The starting design is an 89-residue helical minibinder that lays its second and third helices against a NUDIX hydrolase from Alphaproteobacteria.

Target sequence: MTETVRRLFGGNPRRVQAAALPWRKTPDGKRVEFLLVTSRGTGRWVLPKGWPEGAETLAMAAQREAREEAGVRGKPGEGEIGRFYYHKLDGTGVEWPCEVAVVPLEVTEERAKWPERKQRTRQWFSPAEAAAAVKEPDLGELLIRFAHNPREIAA

Starting binder: MSRDELYTPEYLEERRRAVEEQRAEVLREAEPLRGGPYGEEIENYLSVISRVLAMSADADPAAANDIFIYLGRLQEYFLRELEEWKRQQ

Predicted complex (target, then binder):
Amino acid sequence: MTETVRRLFGGNPRRVQAAALPWRKTPDGKRVEFLLVTSRGTGRWVLPKGWPEGAETLAMAAQREAREEAGVRGKPGEGEIGRFYYHKLDGTGVEWPCEVAVVPLEVTEERAKWPERKQRTRQWFSPAEAAAAVKEPDLGELLIRFAHNPREIAA
Amino acid sequence: MSRDELYTPEYLEERRRAVEEQRAEVLREAEPLRGGPYGEEIENYLSVISRVLAMSADADPAAANDIFIYLGRLQEYFLRELEEWKRQQ
């Protein structure tokens, strides 16, 4: 548990979630596209995400979530490119702020069968469409920033 | 042929002006609510809009177009949220 996360939640031990941002270049190499999946509950477009398990790093967790939720594999970036926040209702109706670290994943493989394929739809979006499809404004900003900032794409 | 050729400087300037006019409306509609129960959410929207608009200054034409499309949709959504929050006061 990081010191920053502990301060934000008043000592609550909730860990930072990891999300994968699956991306690819268009065939002409001039644009990027992002892969989103539908959430199981509301059907909204989201990134594949979840909490790290055991001793996983954020990058390892992001890659596992991408395989499980979106059926994709690829090359992770050197680190996270940013974070976004959302509120989650627990089973008692209490809202908890959740912090999500976003790790870019250059997709090299899409599998036709994956663990959650019957529960989720996956789709590639242009940067503007992806940013408009997600609910969180800070996540939308992150997608736009990554798409056209050449220093943010791992070499 | 680059898609950048589809977004002339005149087209992009017209899009930028539309986004900025809508932003002025957003600021006017948000102002009475900024100190109330939705203030933190309002400041987050306003901050995102400002930062994303600033990215357009160095963006190539295709990226600038993406920025303006996104901002138009974000600001439209935010205006609807502001209307709802006014009704709840």

Along binder helix 2, Tyr45 and Val48 cover target Pro137, Arg51 and Val52 meet target Glu141, the arginine through a salt bridge, and Met55 lies against target Arg145. Ala59, in the following loop, touches target His148. Along helix 3, Ala62 meets target Arg31, Asp66 pairs with that arginine and joins Ile69 against target Ala128, and Arg73 rests on target Ala132. Binder Tyr70 sits among target Ala131, Ala132, Gly140 and Ile144.

All structures, and all verdicts on binding, are computed rather than measured. Each design is made from and compared with the baseline, the best design so far, and replacements always refer to the binder.

Ala62→Gly/Ala63→Phe scores about level with the baseline and is not kept. In helix 3, Gly62 gives up the contact with target Arg31, while Phe63 settles against target Ile144 and His148, where alanine only grazed the surface. The loss and gain may cancel.

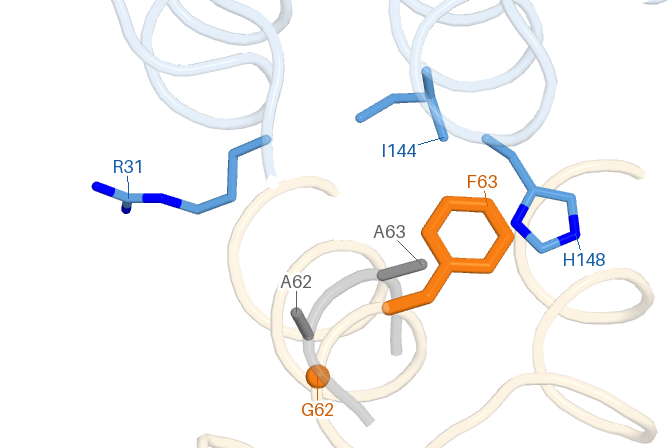
Ala62→Gly and Ala63→Phe, with old side chains in gray, new ones in orange, and target Arg31, Ile144 and His148 in blue. Each close-up shows one of several predicted models, with close polar atoms joined by dashes; the description keeps to bonds found in a majority of the models.

Tyr45→Phe/Met55→Trp is predicted to destabilize the complex severely. These helix 2 positions originally meet target Pro137 and Arg145, but the variant cannot be placed reliably. The bulky indole may fit poorly where flexible methionine lay, though the lost hydroxyl could also matter.

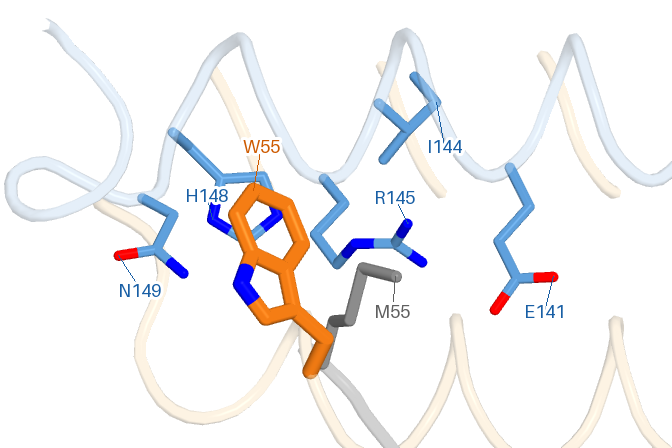
Met55→Trp overlaid on the baseline pose, near target Glu141, Ile144, Arg145 and His148.

For Met55→Trp/Asp66→Asn, the predicted effect is negative. No dependable binding arrangement emerges. Asparagine keeps roughly the shape of Asp66 but lacks the charge for its salt bridge to target Arg31, a plausible cost that cannot be separated from placing tryptophan beside target Arg145.

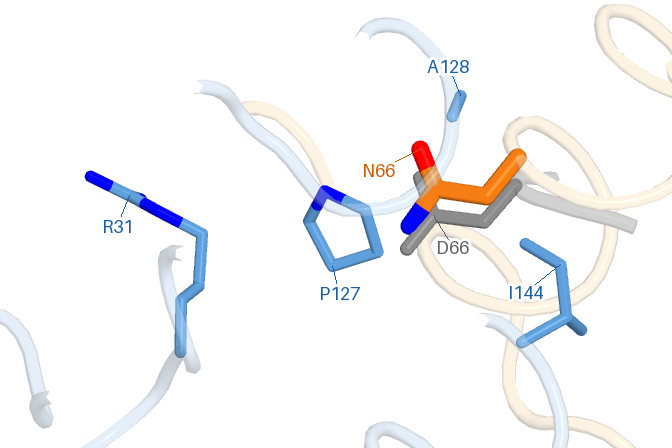
Asp66→Asn with target Arg31, Pro127, Ala128 and Ile144.

Asp66→Tyr/Leu74→Arg scores far below the baseline. A large neutral ring replaces the acid paired with target Arg31, and a charge replaces a leucine that skims target Pro137. Either could disturb the seating of helix 3, but the new contacts are too uncertain to tell.

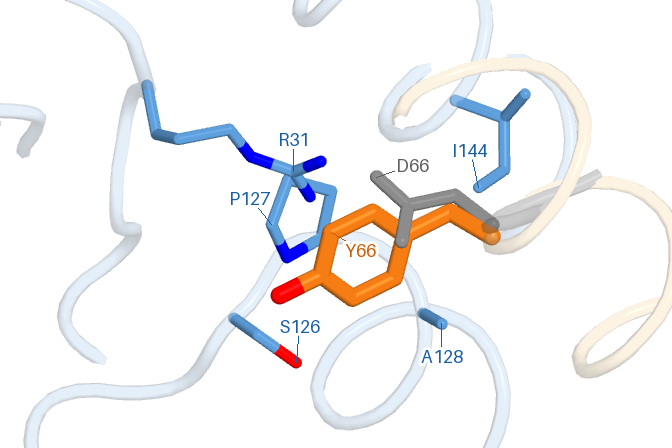
Asp66→Tyr superimposed on the baseline pose, beside target Arg31, Pro127 and Ala128.

Tyr70→Asn/Arg73→Met has a strongly negative predicted effect, and the binder has no well-defined position. Small, polar asparagine is probably a poor cover for the nonpolar patch around target Ala131, Gly140 and Ile144. Changing the arginine that rests on target Ala132 may add to the loss.

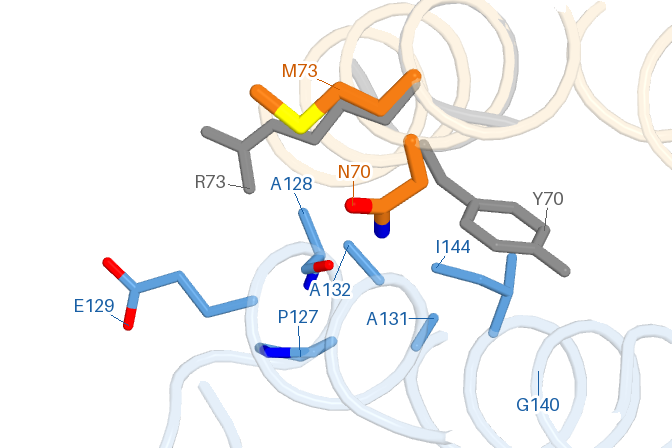
Tyr70→Asn and Arg73→Met laid onto the baseline pose, with target Ala131, Ala132, Gly140 and Ile144.

With Met1→Tyr/Asp66→Phe, the design scores far below the baseline. Its placement is unresolved. Since binder Met1 has no lasting target contact, the likelier cause is exchanging the carboxylate next to target Arg31 for a hydrophobic ring.

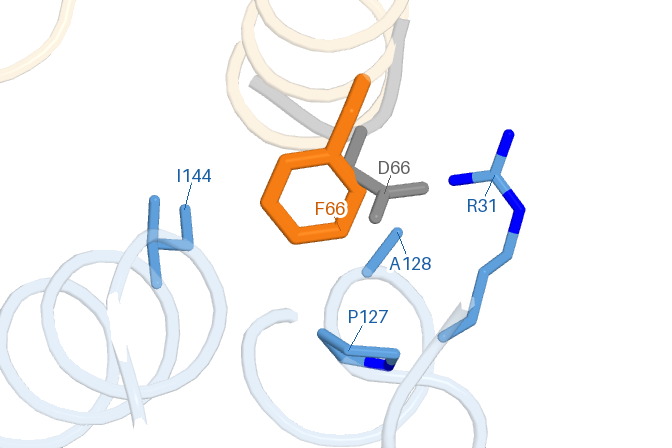
Asp66→Phe beside target Arg31, Pro127, Ala128 and Ile144.

Arg3→Glu/Ile69→Thr is predicted to stabilize the complex greatly and becomes the baseline. In the binder's N-terminal loop, Arg3 had no stable partner, whereas Glu3 forms a salt bridge with target Arg31. The smaller Thr69 retains isoleucine's contact with target Ala128. Reversing the charge to complement the target arginine is the apparent explanation, although neither replacement is tested alone.

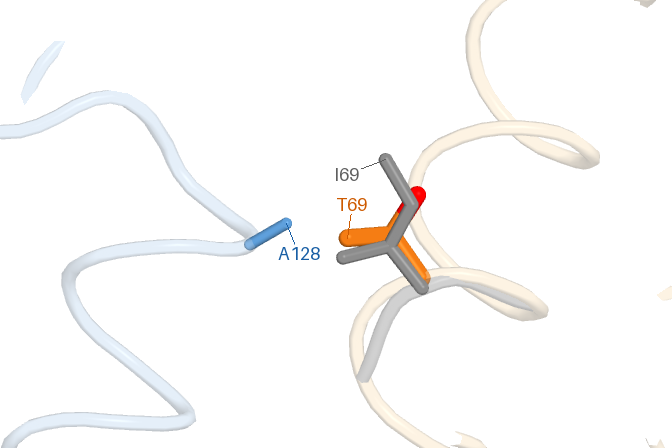
Ile69→Thr next to target Ala128.

Val48→Thr/Ala57→Glu scores below the new baseline. Thr48 still lies on target Pro137, and position 57 stays out of contact, so the contacts alone do not explain the drop. Possibly a hydroxyl suits the proline's nonpolar ring less well than valine's methyl group does.

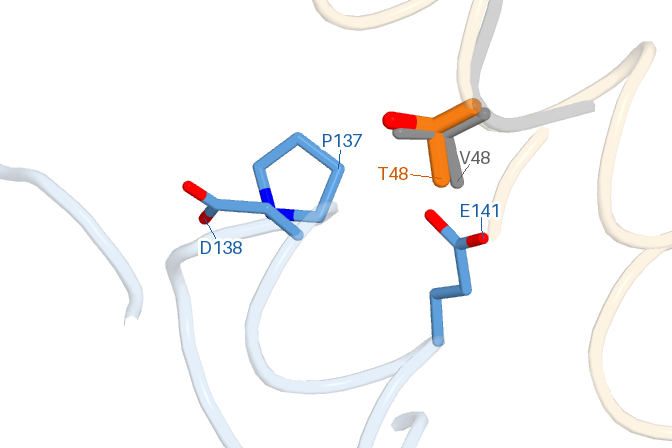
Val48→Thr with target Pro137, Asp138 and Glu141.

The predicted effect of Asn44→Leu/Met55→Glu is strongly negative. In the baseline, Asn44 brushes target Pro137 and Met55 lies along target Arg145; the variant finds no reliable fit. Although glutamate might seem a natural partner for arginine, methionine's flexible, nonpolar chain may serve better here. Leu44 could share the blame.

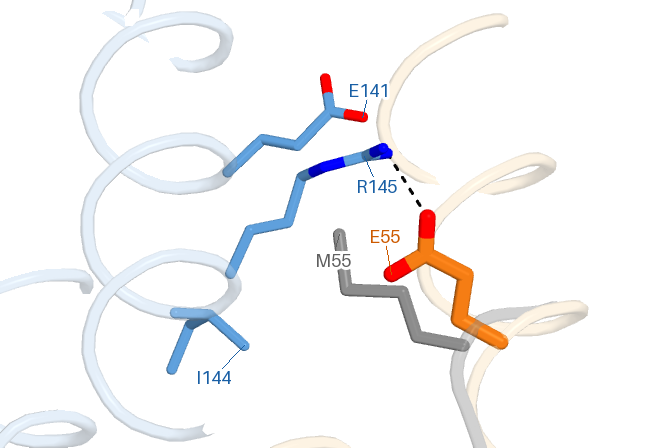
Met55→Glu near target Glu141, Ile144 and Arg145.

Glu3→Asp/Ala59→Glu scores far below the baseline. Asp3 keeps the charge but loses the salt bridge to target Arg31, perhaps because it is one methylene shorter. Binder Ala59 has no persistent contact in this baseline, and Glu59 only grazes target His148, so its contribution is unclear.

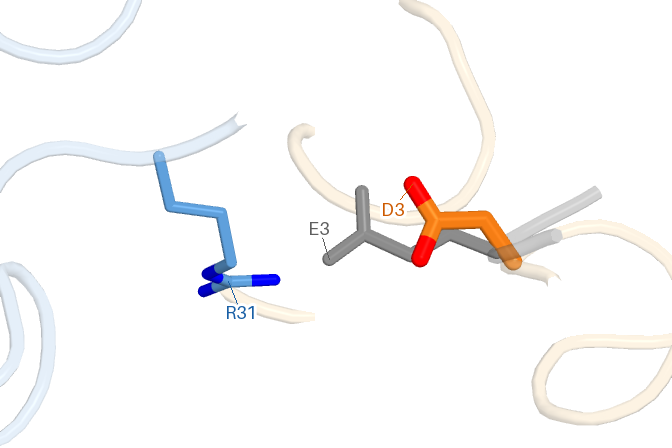
Glu3→Asp with target Arg31.

Asp66→Ser/Tyr70→Leu is predicted to destabilize the complex sharply, leaving no trustworthy arrangement. Serine cannot reproduce the salt bridge to target Arg31. Leucine lacks both the flat ring that covers target Gly140 and its neighbours and the hydroxyl that, in this baseline, hydrogen-bonds to the backbone of target Pro137. Both replacements may contribute.

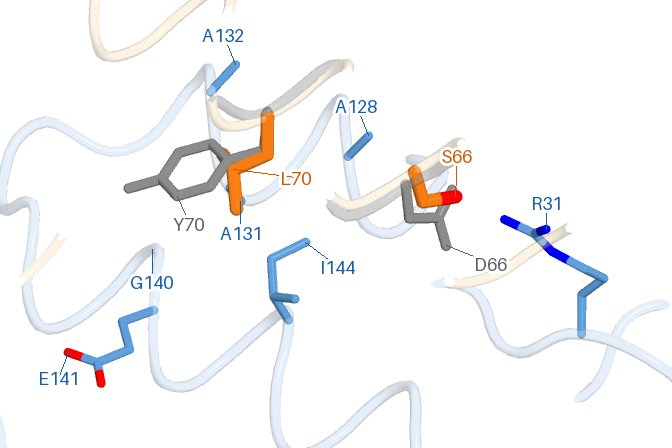
Asp66→Ser and Tyr70→Leu overlaid on the baseline pose, with target Arg31, Ala128, Ala131, Gly140 and Ile144.

For Ala63→Tyr/Tyr70→His, the predicted effect is large and negative. Tyr63 keeps alanine's contact with target His148 and adds target Ile144. His70 still touches target Ala131 and Ile144 but loses Ala132, Gly140 and the hydrogen bond to Pro137. The smaller, more polar ring probably covers this patch inadequately.

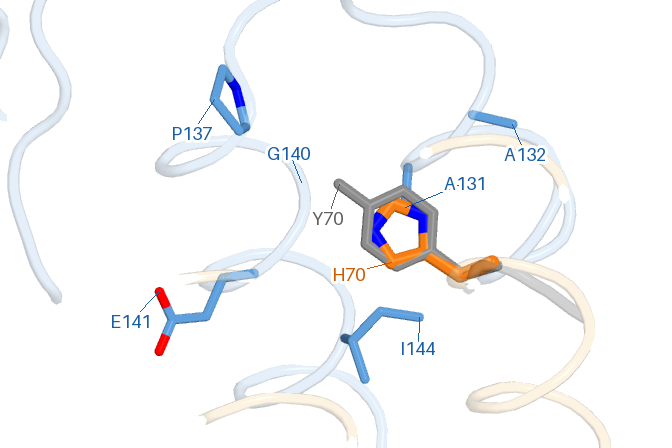
Tyr70→His among target Ala131, Ala132, Pro137, Gly140 and Ile144.

Val48→Met/Ala59→Lys scores far below the baseline, and its binding geometry is uncertain. Methionine may be too long for the place compact valine occupies on target Pro137. The lysine replaces a loop residue that is out of contact, but its added charge cannot be excluded as a cause.

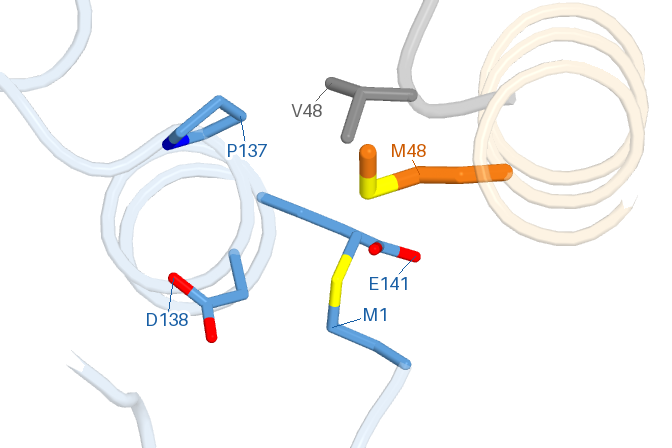
Val48→Met near target Pro137, Asp138 and Glu141.

Tyr70→Phe/Tyr77→Arg scores above the baseline, and both replacements are carried forward. Phe70 stays against target Ala131, Gly140 and Ile144, giving up Ala132 and the hydrogen bond to Pro137. Where Tyr77 had no lasting contact, Arg77 lies against target Lys135 and hydrogen-bonds to the backbone of target Val134 and Lys135. Binder Leu74 also settles onto target Pro137. Arginine's long reach and hydrogen-bond donors plausibly suit this target loop's carbonyls, though the gain belongs to the pair.

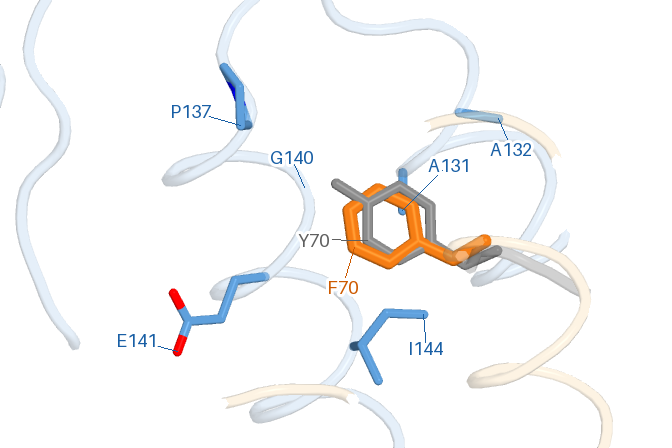
Tyr70→Phe among target Ala131, Ala132, Pro137, Gly140 and Ile144.

Thr8→Ser/Gln22→Met is predicted to be roughly neutral, and the baseline stays. These positions, in the N-terminal loop and helix 1, do not engage the target before or after, which likely explains the indifference.

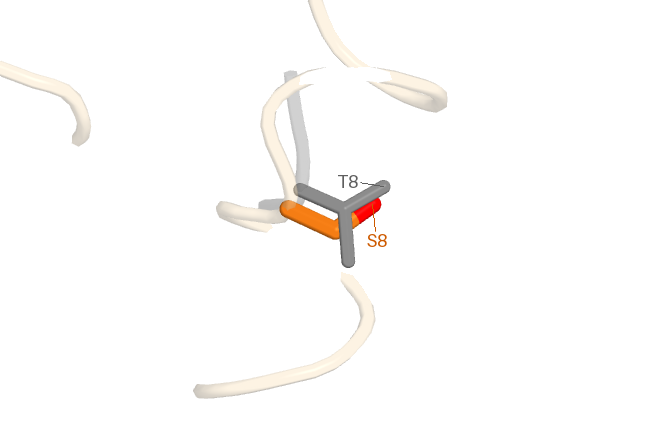
Thr8→Ser, with no target residue near enough to draw.

Glu3→Ser/Asp66→Asn is predicted to destabilize the complex greatly. Ser3 loses the salt bridge to target Arg31. In this baseline Asp66 touches target Ala128 and hydrogen-bonds to target His148; Asn66 leaves the histidine and lies against target Pro127 and Ala128. Removing both acids probably loosens this end of the interface, in unknown shares.

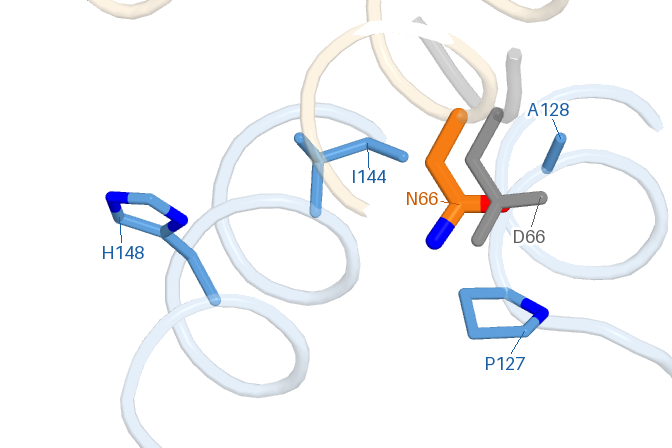
Asp66→Asn with target Pro127, Ala128, Ile144 and His148.

The best design overall carries Arg3→Glu/Ile69→Thr/Tyr70→Phe/Tyr77→Arg. It scores far above the start, and its interface is modelled with confidence.

Final binder: MSEDELYTPEYLEERRRAVEEQRAEVLREAEPLRGGPYGEEIENYLSVISRVLAMSADADPAAANDIFTFLGRLQERFLRELEEWKRQQ

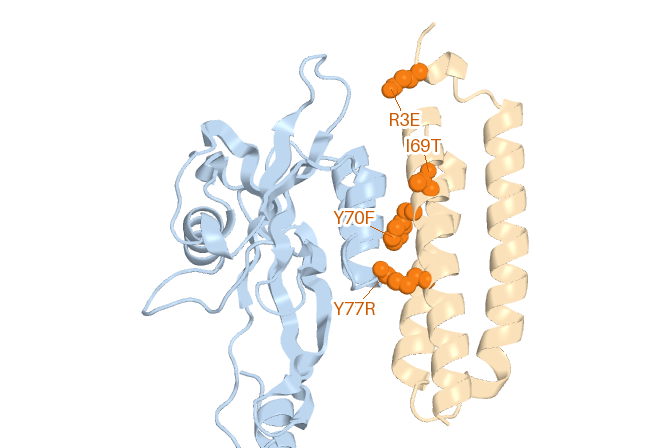
The final complex, with the target in pale blue, the binder in pale orange, and side chains that differ from the start as orange spheres.

Against this target, the predictions favor a nonpolar centre with polar anchors around it, although paired replacements make each preference an inference. At the centre, binder position 70 suits phenylalanine or tyrosine over target Ala131, Gly140 and Ile144. Compact, nonpolar Val48 joins Tyr45 and Leu74 around target Pro137, and flexible Met55 lies along target Arg145. Binder Arg51, never varied, pairs with target Glu141.

At one edge, the predictions favor glutamate at position 3, long enough to reach target Arg31, and aspartate at 66, which pairs with target Arg31 or His148 depending on the design. Threonine at 69 suffices against target Ala128. At the other edge, they favor arginine at 77 for the backbone of target Val134 and Lys135. They argue against shortening or neutralizing the acid at 3, removing the acid at 66, placing polar or longer side chains at 48, using tryptophan or glutamate at 55, and shrinking or removing the ring at 70.